Mutating a minibinder against RNA 2',3'-cyclic phosphodiesterase

The target, an RNA 2',3'-cyclic phosphodiesterase from Pseudomonadota: MRTPGASSELPMNQPPQPSPDSARLFLALLPDAAVLEALAVHRDQWQWPAKVTRYAPADWHVTLHFIGSVARSRLEELRAALALPITPFALGWGRPELWPHGLAVLCPEVVPEALQRLHTQLGQALQPLGLRTDPRPFRPHFTLARHAQAARLPAQWPVFNWPVAGYALMESTGQAGQRYRVLQSYGPAV

The starting 65-residue minibinder: QESARERVDRFYERLQRLKDEGASASTILRIIDEFAEDSESAEAADAIYDEFMYMMLAGEAEEER

The target's site mixes arginines (Arg24, Arg146, Arg179) with aromatic and nonpolar residues (Phe66, Trp99, Pro100, Leu103), and the binder meets it mostly with helix 3. All structures and binding effects here are computed, not measured, and may be mistaken. Each round mutates the incumbent, the best design so far. Mutated residues are always the binder's, and the partners they contact are the target's.

Round 1 changes tyrosine 12 to histidine and tyrosine 49 to glutamine, which is predicted to make a far looser binder than the starting design. Tyr12 in helix 1 lies against Arg24, and Tyr49 in helix 3 against Arg146. Aromatic faces suit arginine's flat, charged end, but the mutant has no reliable pose, and neither loss is isolated.

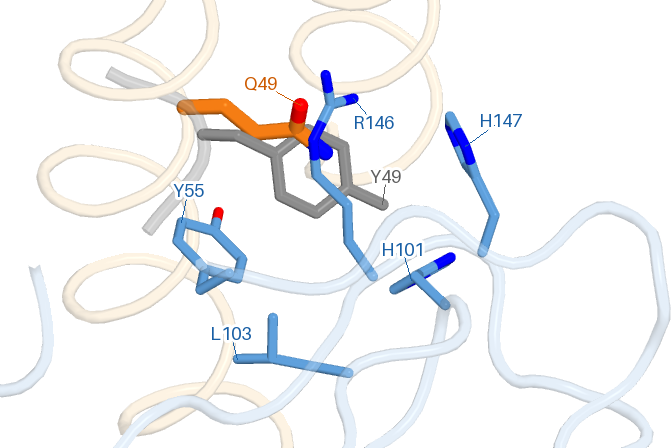
Tyrosine 49 (gray) to glutamine (orange), overlaid on the incumbent's pose near target Arg146 and His147 (blue). The close-ups each come from a single predicted structure, whose polar contacts are dashed; a bond that most other predictions lack is treated as absent in the text.

Round 2 tries tyrosine 49 to asparagine alone, and predicted engagement drops sharply. No convincing complex emerges, suggesting that a short amide cannot replace the ring against Arg146.

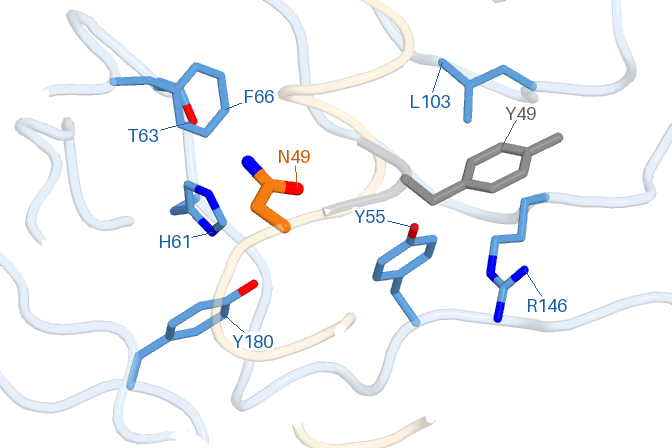
Tyrosine 49 to asparagine, overlaid near target Tyr55 and Arg146.

Carrying glutamate 51 to methionine, tyrosine 54 to valine and glutamate 62 to glutamine, the round 3 binder is expected to be severely impaired. In the incumbent, Glu51 touches Phe66, Tyr54 rests on Arg139 and His141 while hydrogen bonding to the target backbone, and loop residue Glu62 grazes Pro137. The helix mutations are the likelier culprits, though the mutant cannot be placed reliably.

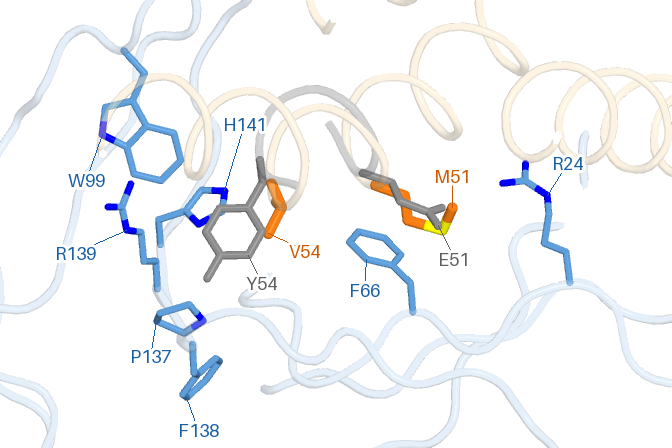
Tyrosine 54 to valine and glutamate 51 to methionine, overlaid near target Phe66 and His141.

With alanine 44 to histidine, aspartate 46 to valine and glutamate 51 to alanine, round 4 gives a much weaker predicted hit. Ala44 has no consistent partner, but Asp46 forms salt bridges with Arg146 and Arg179. Stripping acids from helix 3 plausibly hurts at this basic site, although the new pose is uncertain.

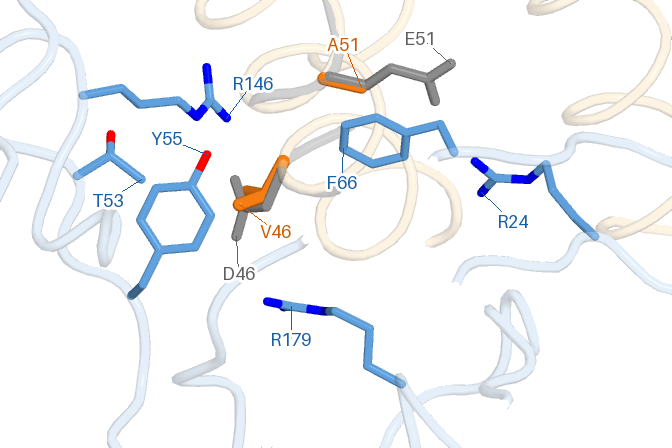
Aspartate 46 to valine and glutamate 51 to alanine, overlaid near target Arg146, Arg179 and Phe66.

The round 5 binder, bearing leucine 29 to serine, alanine 47 to leucine and glutamate 51 to arginine, is modelled as engaging far less tightly. The original residues touch His101, Tyr180 and Phe66, respectively. Lost packing, crowding or charge repulsion could each contribute, and there is no trustworthy pose to decide among them.

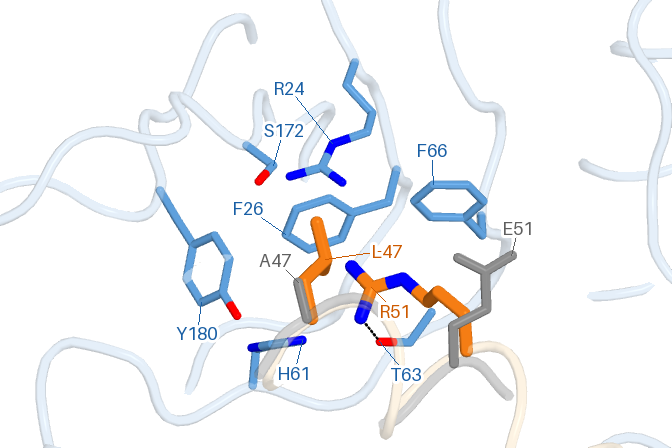
Alanine 47 to leucine and glutamate 51 to arginine, with target Tyr180, Phe66 and Arg24.

In round 6, aspartate 33 to glutamate and glutamate 43 to serine leave predicted binding about as tight. Glu33 in helix 2 preserves the links to Arg146 and His147, and Ser43 keeps a hydrogen bond to Arg179 through its own backbone, which may explain the tolerance. The starting design remains the incumbent.

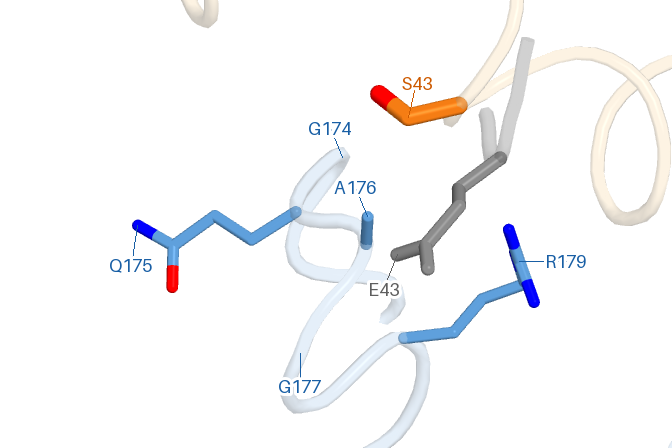
Glutamate 43 to serine, with target Ala176 and Arg179.

Round 7 combines alanine 47 to serine, leucine 57 to valine and alanine 61 to proline, making a tighter binder by prediction. Ser47 touches Arg179 as well as Tyr180. Val57 stays on Pro100 but trades Trp99 for His101, while binder Ala58 takes up Trp99. Pro61, in the loop, has no lasting contact. Credit cannot be divided, and all three carry forward.

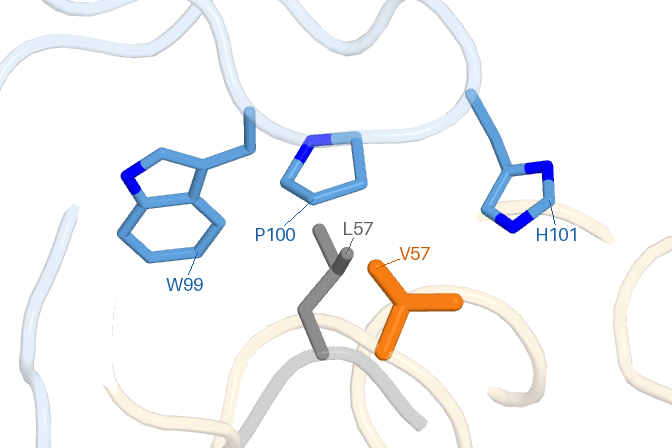
Leucine 57 to valine, with target Trp99, Pro100 and His101.

Round 8 changes aspartate 9 to leucine and methionine 53 to tyrosine, and computed engagement improves on the new incumbent. Leu9 settles against Pro18, which aspartate only brushes. Where Met53 meets His101 and Leu103, Tyr53 spans Trp99, Pro100 and Leu103 and hydrogen bonds to the Pro100 backbone. Both plausibly cover nonpolar surface better, and both are kept.

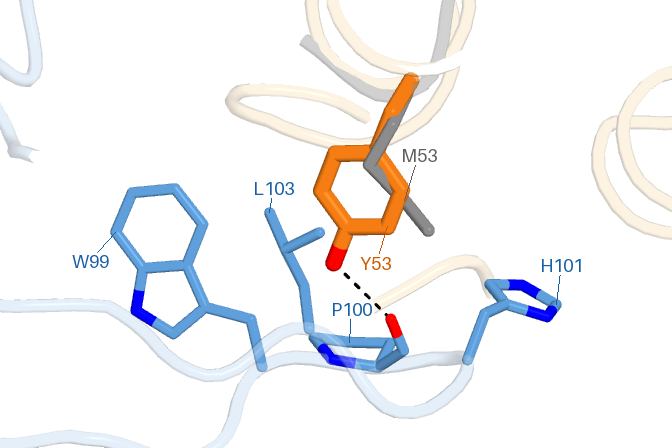
Methionine 53 to tyrosine, with target Trp99, Pro100 and Leu103.

Carrying arginine 5 to tyrosine, glutamate 51 to glycine and tyrosine 53 to isoleucine, the round 9 binder has greatly impaired predicted binding. Tyr5 gains hydrogen bonds to Arg72 and Glu171, but Gly51 forfeits the incumbent's salt bridge to Arg24, Ile53 retains only Leu103, and the pose shifts. Glycine may also destabilize helix 3.

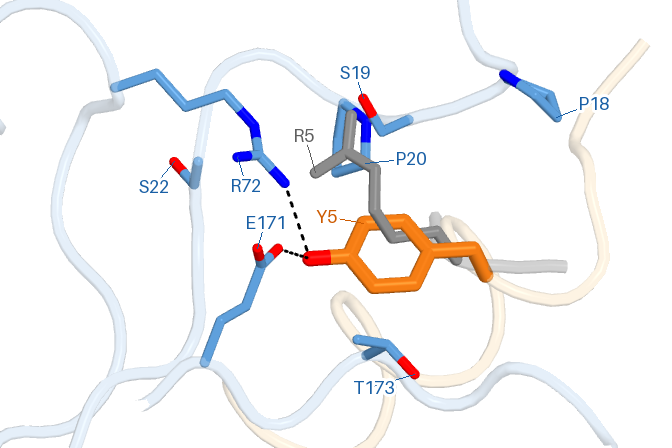
Arginine 5 to tyrosine, with target Pro20, Arg72 and Glu171.

With aspartate 46 to asparagine, tyrosine 54 to glutamate and methionine 55 to arginine, round 10 yields a weaker predicted hit. Asn46 hydrogen bonds to Arg146 but loses the salt bridges. Glu54 keeps Phe66 while losing His141, and Arg55 puts positive charge near Arg24. Any of these could be costly.

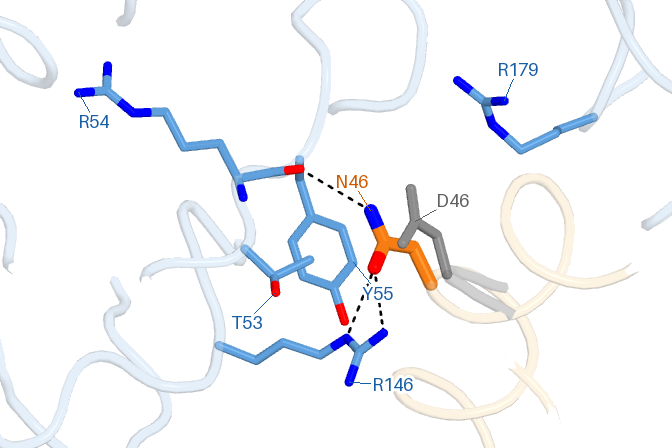
Aspartate 46 to asparagine, with target Tyr55, Arg146 and Arg179.

The round 11 binder, bearing tyrosine 53 to glutamate and methionine 56 to aspartate, is expected to engage much less tightly. Glu53 finds a hydrogen bond to Thr143 but abandons Trp99 and Pro100, and Asp56 meets His101 in a shifted pose. Extra acid does not seem to help just anywhere on this basic site.

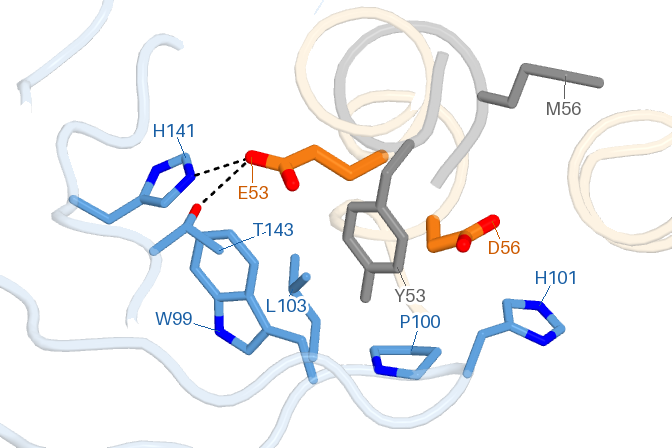
Tyrosine 53 to glutamate and methionine 56 to aspartate, with target Trp99, His101 and Thr143.

In round 12, glutamate 51 to arginine, tyrosine 53 to leucine and glutamate 60 to tryptophan leave predicted binding far looser. No dependable pose results. Reversing the charge facing Arg24 and removing the ring on Trp99 are the main suspects, since Glu60 only skims Arg136.

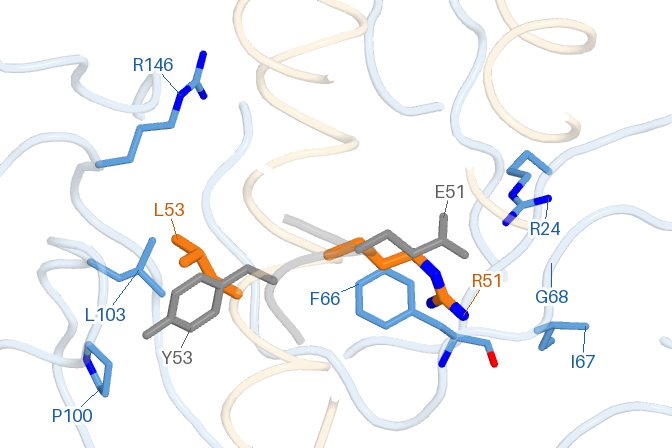
Glutamate 51 to arginine and tyrosine 53 to leucine, overlaid near target Arg24, Phe66 and Pro100.

Round 13 tries tyrosine 54 to asparagine, which is predicted to make a looser binder than the incumbent, still the round 8 design. Asn54 keeps touching Phe66 but swaps packing against His141 for a hydrogen bond. The ring's broad surface is apparently worth more.

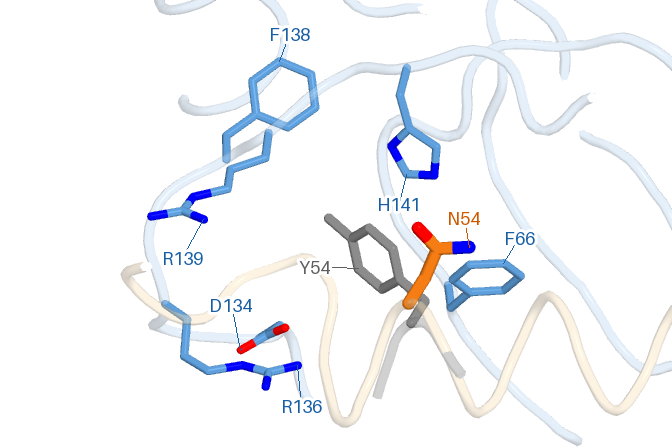
Tyrosine 54 to asparagine, with target Phe66 and His141.

Round 14 changes arginine 5 to alanine, and modelled engagement improves. This helix 1 position gives up hydrogen bonds to the Pro20 and Ser22 backbones but still touches Pro20, and no longer holds positive charge near Arg72. Relieved repulsion is a reasonable explanation; in round 9, the accompanying mutations could have masked the same benefit from tyrosine. Ala5 is kept.

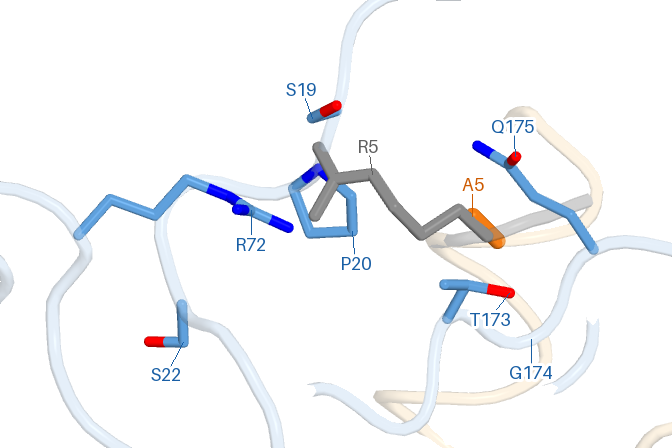
Arginine 5 to alanine, with target Pro20, Ser22 and Arg72.

Carrying serine 47 to glutamate, the round 15 binder is essentially unchanged in predicted binding. Glu47 turns a hydrogen bond with Arg24 into a salt bridge and reaches Ser172. The contacts do not explain why this brings no gain, and Ser47 stays.

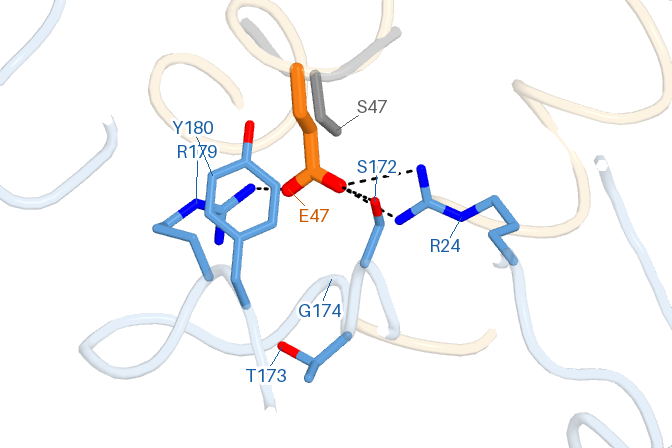
Serine 47 to glutamate, with target Arg24, Ser172 and Tyr180.

In round 16, serine 26 to glutamate and glutamate 60 to glutamine leave computed binding about as tight as the incumbent's. Position 26 hardly reaches His101 either way. Gln60 loses a salt bridge to Arg136, perhaps offset by one between binder Glu43 and Arg179. Neither mutation is kept.

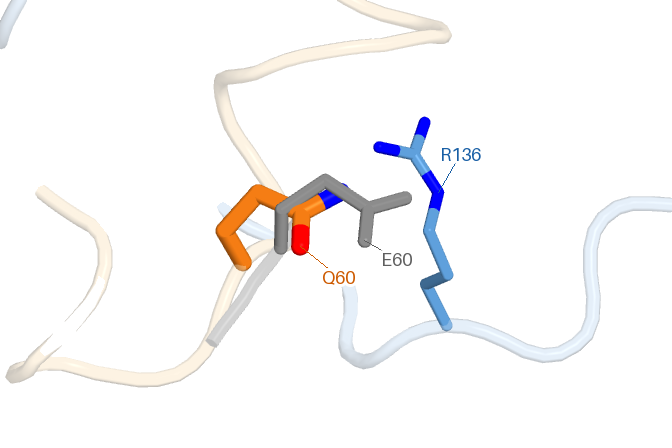
Glutamate 60 to glutamine, with target Arg136.

The best design overall comes from round 14 and carries Ala5, Leu9, Ser47, Tyr53, Val57 and Pro61. Its interface is confidently modelled, and it is predicted to bind far better than the start.

Its sequence: QESAAERVLRFYERLQRLKDEGASASTILRIIDEFAEDSESAEAADSIYDEFYYMMVAGEPEEER

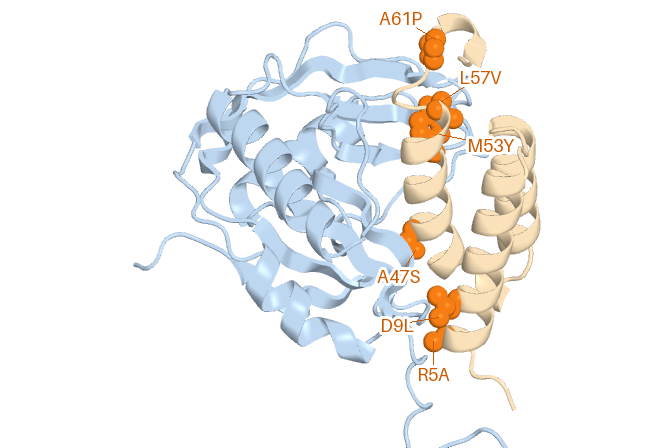
The final complex, with the target pale blue, the binder pale orange and side chains that differ from the start as orange spheres.

For this target, the predictions favor a helix 3 that combines aromatic rings with well-placed acids. They favor tyrosine at 49 against Arg146 and at 54 against Phe66 and His141, both supported by single mutations. Combined mutations point to tyrosine at 53 on the Trp99 and Pro100 patch, aspartate at 46 by Arg146 and Arg179, and glutamate at 51 facing Arg24.

On helix 1, they prefer alanine to arginine at 5, with leucine a plausible choice at 9. Position 47 accepts serine or glutamate, and 26, 33, 43 and 60 tolerate some polar swaps. The predictions argue against trading the helix 3 rings for small polar side chains, removing the acids at 46 and 51, or pointing positive charge at the target's arginines.